# Mutating a nanobody against acyl carrier protein

The target is acyl carrier protein: MSETDVVVSPAEIPDLVCTLVRLVAPQKVDKVTPDLRLIGDLGFHSLALAELGFTIEDLFKLEAMTPEVAMSLERVEDIVRLIGGHVEDGSISLPDTFEVNSICARYGASWPAQG

The starting nanobody, numbered sequentially rather than by an antibody scheme: QVQLQESGGGLVQPGGSLRLSCAASGSTSSILSMGWYRQAPGKQREQVATIFRKGRTNYADSVKGRFTISRDNAKNTVYLQMNSLKPEDTAVYYCNAYLRAPGDRYLRSWGQGTQVTVSS

Predicted complex (target, then binder):
């Protein structure tokens, strides 16, 4: 059964999203938590928001977000909720760790993080 | 358990076309989506195309407009029609199935891969 990979579990989505947000965020903080605001706390401007959106859509194979959906995402946890809704309705494909780490490597990082 | 068998790879000229097939067997009712990834020498594996159970498709930017994924539900088979092929499309193409498992778990199954070579 070397032909079966385990994907990121739904329980790991909050940590994965927080990691991706930390890597893209203009304001560098040691730890991103779900309650942080993308603009007010993490300094996201329009270019950084676009980069984050593209990264999320690409990794989870989501349809491009409408402006209405994108404007509804104030905090990191709003992204987690969006992804979780798509998991429940079967409209996404959860990534494997190779896909996640392909993205993280662009920032010199890995997931899950080693202490 | 889901097993995947790819076919249709080969050598083709730039600008040519090729059609890949992937037949799924086993516990196919658990499949949420099927798709194709590819890996070129010295590069990381990348998603090419995915088709979801409800029919939505997703494509890598590099293949949009040239590749089309489709499905025959009666045969549990997905196809990748590859048109306007470029040398950059040279890779081993892997079929992939994304599965829901009991206990809120998700898995991927992979085929053995089929070589596509685009060379003048």
């Amino acid at each position: 059964m070397s032909e079966t990979d385990v994907v990121v579990s739904p329980a790991e989505i909050p940590d994965l999203v927080c990691t991706l947000v930390r890597l893209v965020a203009p304001q560098k903080v040691d730890k991103v938590t779900p309650d942080l605001r993308l603009i007010g706390d993490l300094g996201f401007h329009s270019l950084a928001l676009a980069e984050l959106g593209f990264t999320i859509e690409d990794l989870f194979k989501l349809e491009a977000m409408t402006p209405e959906v994108a404007m509804s995402l104030e905090r990191v946890e709003d992204i987690v909720r969006l992804i979780g809704g798509h998991v429940e309705d079967g409209s996404i494909s959860l990534p494997d760790t190779f896909e996640v780490n392909s993205i993280c490597a662009r920032y010199g990082a890995s997931w899950p993080a080693q202490g | 358990q889901v097993q995947l068998q790819e076919s249709g790879g080969g050598l083709v000229q730039p600008g040519g076309s090729l059609r890949l097939s992937c037949a799924a067997s086993g516990s196919t009712s658990s499949i949420l989506s099927m798709g194709w990834y590819r890996q070129a020498p010295g590069k990381q594996r990348e998603q090419v195309a995915t088709i979801f159970r409800k029919g939505r498709t997703n494509y890598a930017d590099s293949v949009k407009g040239r590749f089309t994924i489709s499905r025959d539900n009666a045969k549990n088979t997905v196809y990748l029609q590859m048109n306007s092929l470029k040398p950059e499309d040279t890779a081993v193409y892997y079929c992939n199935a994304y599965l829901r498992a009991p206990g809120d778990r998700y898995l991927r199954s992979w085929g053995q891969g089929t070589q596509v070579t685009v060379s003048s």

All structures and changes in binding here are computed predictions, not measurements.

## R to M at position 108

Q: How does this binder mutation affect the predicted favourability of binding?

A: It drops sharply, and no reliable complex emerges. The binder's R108, in CDR3, forms a salt bridge with target E99 and hydrogen bonds with target S93 and the L94 backbone. Uncharged methionine probably cannot replace these. The starting design remains the current lead.

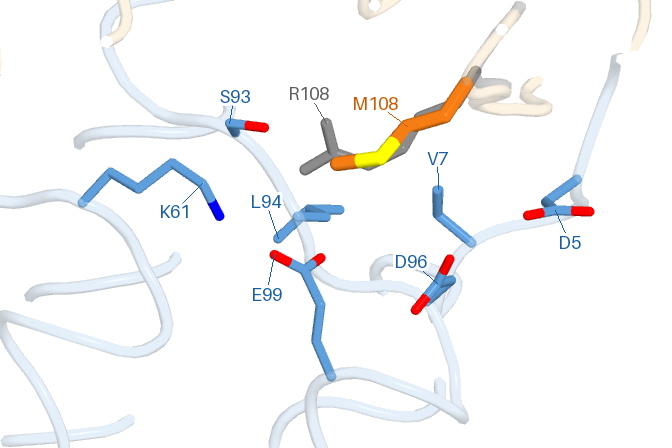
R to M at position 108, with the old side chain gray, the new one orange and target residues, including S93 and E99, blue. Only one of the repeated predictions is pictured each time, with dashes for its possible hydrogen bonds; the discussion ignores those that don't recur across predictions.

## S to F at position 33, K to Y at 54, Y to D at 98

Q: How does this variant rate?

A: Very harmful to predicted binding, with no trustworthy placement. Binder S33 and K54 only graze the target, whereas Y98 rests against target S93 and L94 and hydrogen-bonds to the latter's backbone. Aspartate may suit this acidic target poorly, but the three effects cannot be separated.

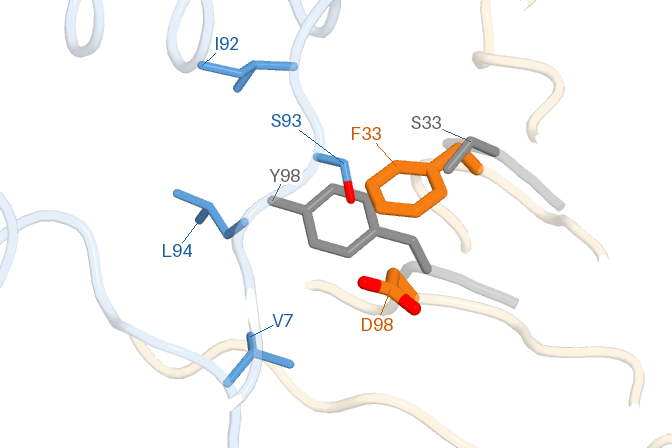
The mutations at 98 and 33 beside target V7, S93 and L94.

## F to S at position 52, Y to W at 98

Q: Is this an upgrade or a downgrade?

A: A large predicted downgrade, leaving the binding mode uncertain. Binder F52, in CDR2, lies across target S91, I92 and S93. Serine removes that ring while tryptophan adds bulk at 98, and either could be responsible.

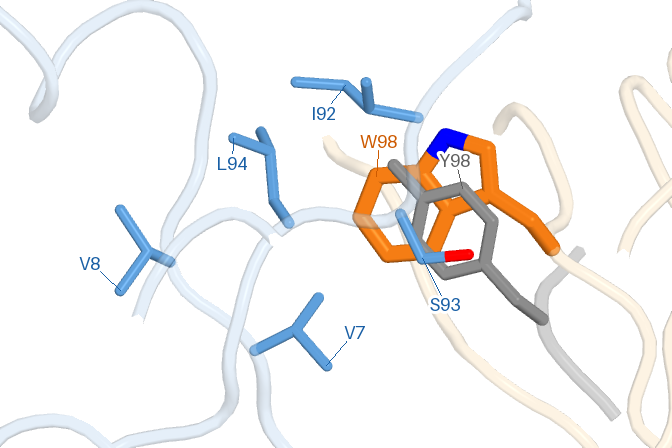
Y to W at position 98 near target I92, S93 and L94.

## R to M at position 56, Y to S at 98

Q: Does this variant gain or lose affinity?

A: It is predicted to lose a great deal, and cannot be reliably docked. Binder R56 hydrogen-bonds to the backbone of target K61 and S91, which methionine's side chain cannot do. Serine also shortens the reach of position 98, so the blame is unresolved.

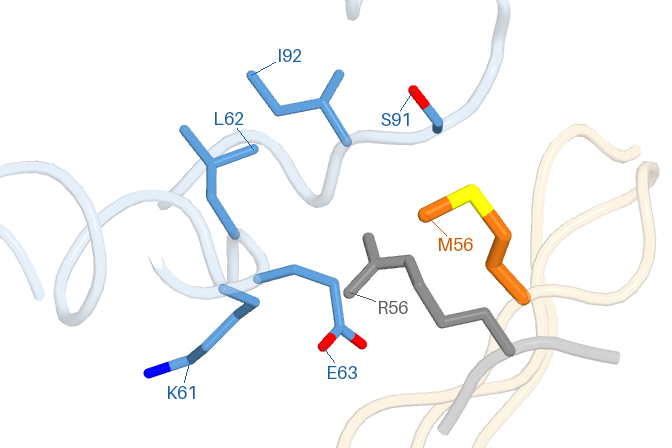
R to M at position 56 beside target K61, E63 and S91.

## S to T at position 33, N to G at 58

Q: What is the binding outcome?

A: Severely impaired in the prediction, with no clear arrangement. Binder S33 brushes target S93, and N58 leans on target K61. Glycine gives up that side-chain contact and threonine adds a branch, though neither obviously explains so large a loss.

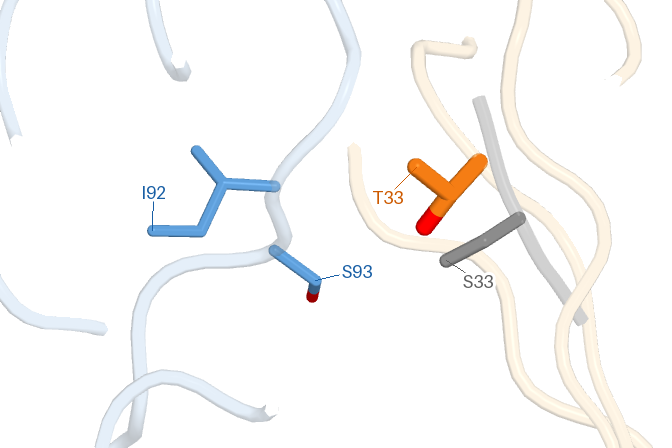
S to T at position 33 near target I92 and S93.

## D to P at position 104, R to G at 108

Q: What does this pair do to the interaction?

A: It is expected to loosen it greatly, and the complex becomes uncertain. Binder D104 only skims target P10. Glycine at 108 again removes the charge facing target E99, a plausible cause, though proline could also distort CDR3.

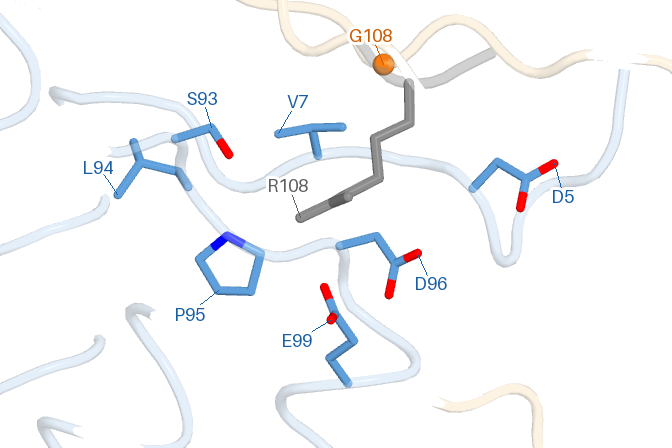
R to G at position 108 near target S93, D96 and E99.

## R to I at position 56

Q: How does the predicted favourability of binding respond?

A: It falls steeply, leaving no dependable complex. This time binder R56 changes alone. Isoleucine's side chain cannot hydrogen-bond to the target backbone or complement nearby target E63, suggesting a need for a long, polar residue.

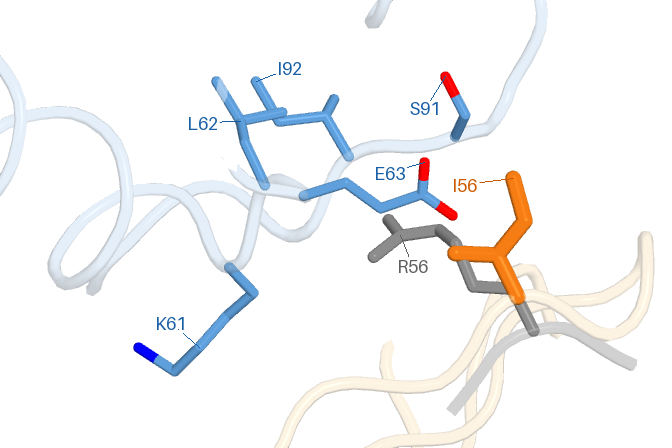
R to I at position 56 beside target K61, E63 and S91.

## Y to W at position 106, S to D at 109

Q: How does this pair rate?

A: Harmful, by the prediction. Binder W106 meets target P10, V87 and L94 just as tyrosine does, and D109 turns a glancing contact into a hydrogen bond with target T4. The contacts do not explain the decline, though added negative charge near target E3 might.

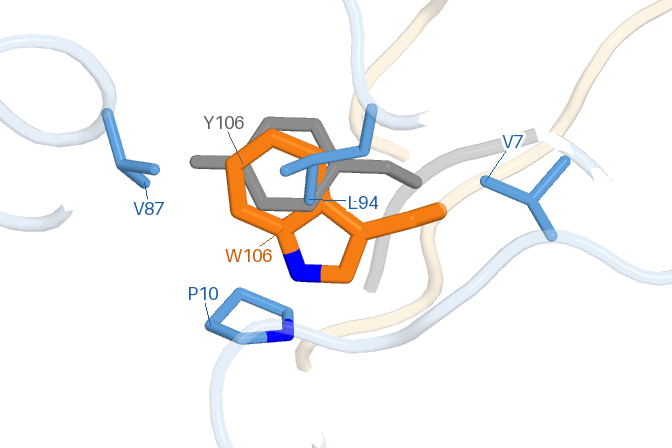
Y to W at position 106 among target P10, V87 and L94.

## Y to W at position 98

Q: On its own, is this an upgrade or a downgrade?

A: A large predicted downgrade, with no convincing fit. Tryptophan lacks the hydroxyl that binder Y98 offers the target's L94 backbone, and its larger ring may crowd the site. This mutation alone could account for the earlier loss alongside serine at 52.

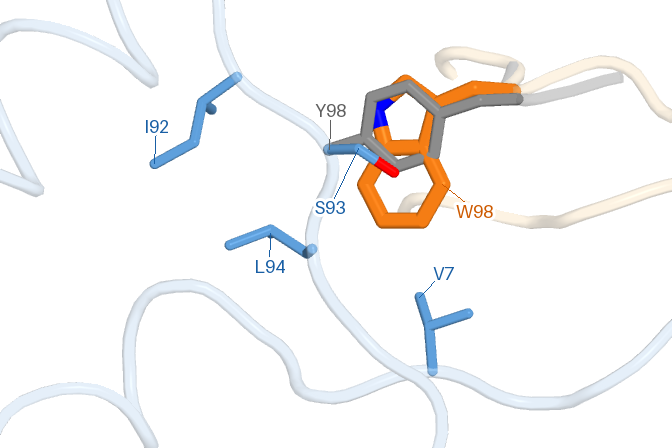
Y to W at position 98 beside target V7, S93 and L94.

## Y to F at position 106, R to S at 108

Q: Does this variant gain or lose affinity?

A: It loses heavily in the prediction, and its placement is unreliable. Phenylalanine keeps the binder ring that meets target P10, V87 and L94. Serine cannot form the salt bridge with target E99, making it the likelier culprit.

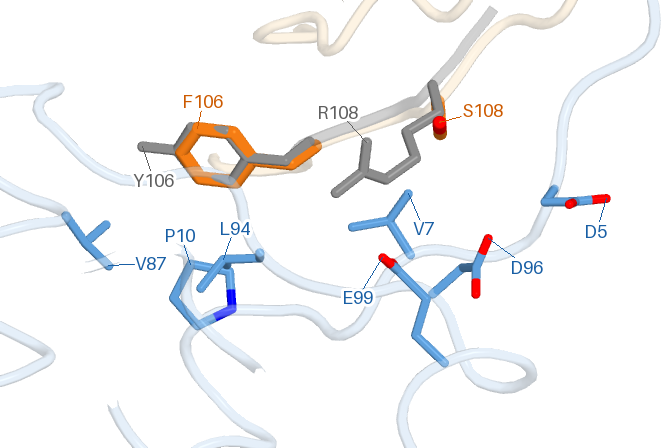
The mutations at 108 and 106 with target P10, V87, L94 and E99.

## R to K at position 100

Q: What is the binding outcome?

A: Essentially unchanged in the prediction. Binder R100 only grazes target V87, E88 and G90, and lysine makes no lasting contact, so little seems at stake. The mutation is not kept.

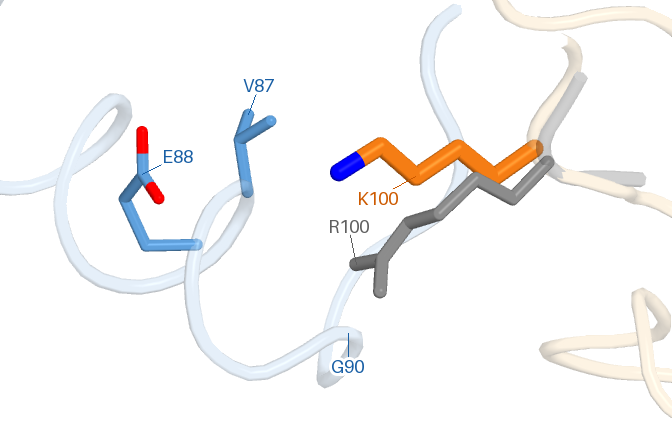
R to K at position 100 near target V87, E88 and G90.

## F to Y at position 52, L to W at 107, S to P at 109

Q: What do these mutations do to the interaction?

A: They are predicted to loosen it greatly, leaving no credible complex. Binder F52 gains a hydroxyl, L107 grows bulkier beside target V6, and proline restricts the backbone near target E3 and T4. Any of these could disturb the fit.

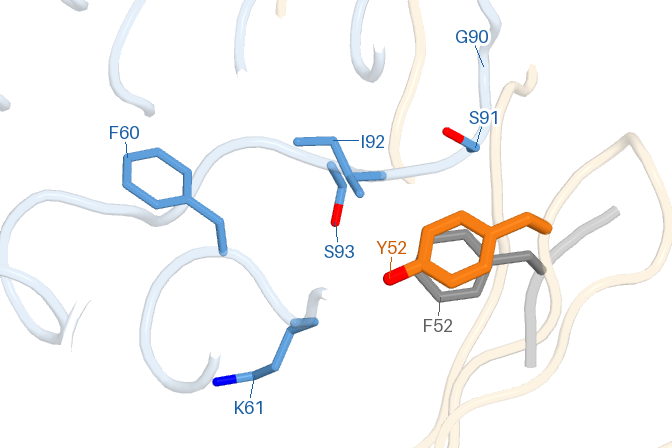
F to Y at position 52 beside target S91, I92 and S93.

## L to Q at position 107, R to K at 108

Q: How is the predicted favourability of binding affected?

A: It goes up, making this variant the current lead in place of the starting design. Binder K108 loses arginine's hydrogen bonds but forms salt bridges with both D96 and E99 on the target, suggesting that charge is what matters here. Q107 gives up leucine's contact with target V6 and just brushes V7. Elsewhere, binder T50 meets target K61, while W110 loses its backbone bond to target E3. Neither mutation can claim the gain alone.

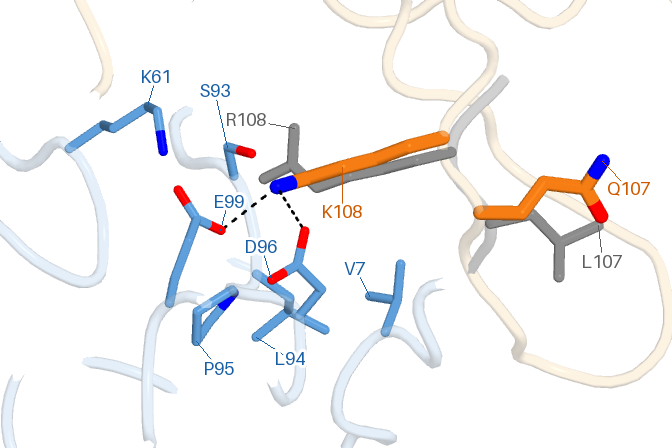
The mutations at 108 and 107 near target V7, D96 and E99.

## Y to V at position 98, Q to L at 107

Q: How does this pair rate against the current lead?

A: Very harmful to predicted binding, with no settled arrangement. Valine removes the binder's hydrogen bond to target L94, while leucine reverses the recent mutation at 107. Their effects are entangled, and neither is kept.

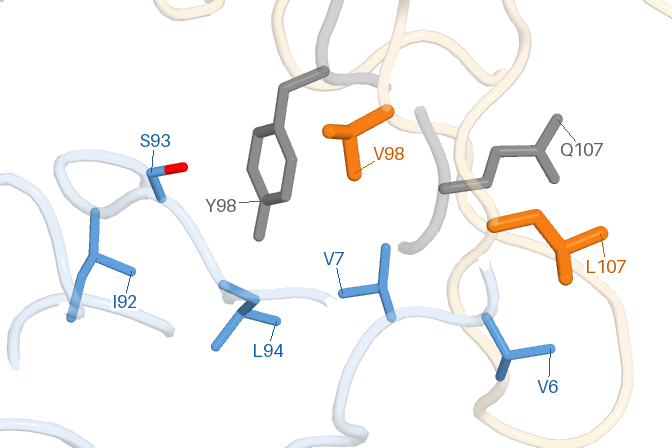
The mutations at 98 and 107 near target V6, V7 and L94.

## Y to V at position 98, Y to R at 106, K to R at 108

Q: Is this an upgrade or a downgrade?

A: A predicted upgrade, and all three join Q107 in the current lead. Binder V98 nestles against target V7 and S93, so tyrosine is dispensable in this setting. R106 leaves target V87 and L94 but keeps P10 and forms a backbone hydrogen bond with V7. R108 retains the salt bridges and regains a backbone bond to target D5.

Binder S33 also gains a hydrogen bond to target S93, and K54 one to G90, while T50 loses touch with K61. Closer backbone pairing and extra positive charge may help, but no single mutation is isolated.

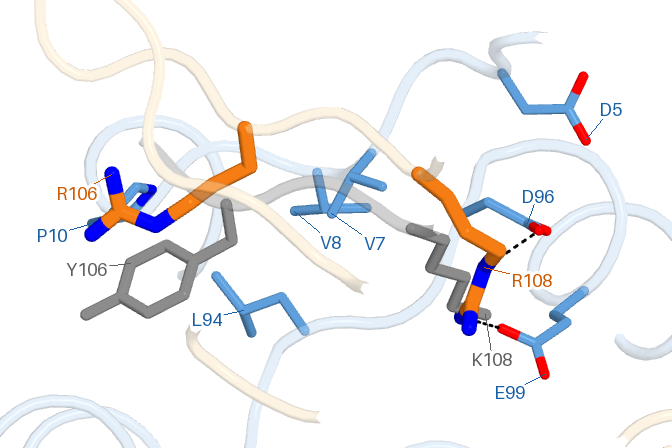
The mutations at 108 and 106 with target D5, V7, P10, D96 and E99.

## L to H at position 99

Q: Does this variant gain or lose affinity?

A: It is predicted to gain, and becomes the current lead. Neither leucine nor histidine at this binder position makes sustained contact with the target, so direct contacts offer no explanation. An effect on the shape of CDR3 is possible.

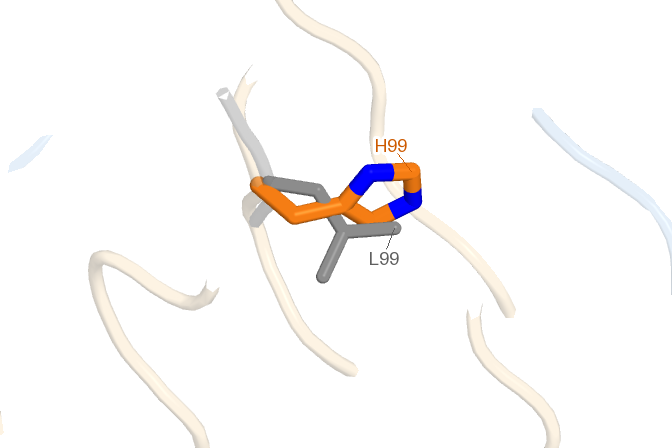
L to H at position 99, with no target residue close enough to draw.

## The final design

The best design overall carries V98, H99, R106 and Q107. It is predicted to bind far better than the starting nanobody, through a confidently modelled interface.

Its sequence is: QVQLQESGGGLVQPGGSLRLSCAASGSTSSILSMGWYRQAPGKQREQVATIFRKGRTNYADSVKGRFTISRDNAKNTVYLQMNSLKPEDTAVYYCNAVHRAPGDRRQRSWGQGTQVTVSS

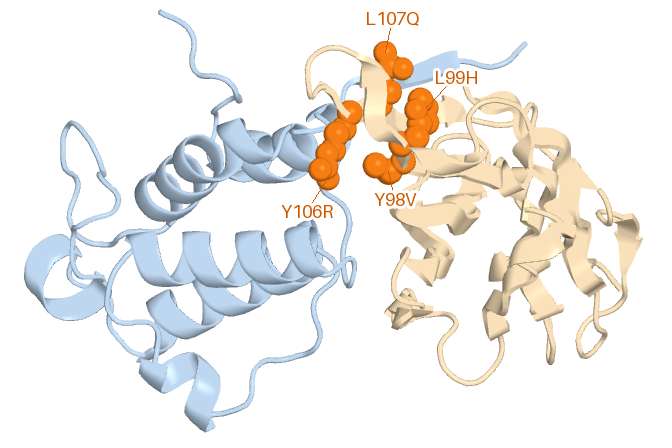
The final complex, with the target pale blue, the binder pale orange and the side chains that differ from the start as orange spheres.

## What this target wants from a binder

The predictions favor a positive side chain at binder position 108, facing target D96 and E99. Arginine and lysine both serve, while every variant with a neutral residue there fares badly. They also favor arginine at 56, which reaches the target's backbone and E63.

In the final model, binder F52 covers target S91 to S93, though it is never mutated alone. Binder Y37, Q47 and N58 gather around target K61, and K54 pairs with target D89. Binder R106, R108 and W110 make backbone hydrogen bonds along the target's N-terminal stretch.

Compact valine at binder position 98 is favored in the company of R106, Q107 and R108, and histidine at 99 helps for unclear reasons. The predictions argue against tryptophan at 98, hydrophobic replacements at 56 and losing the charge at 108.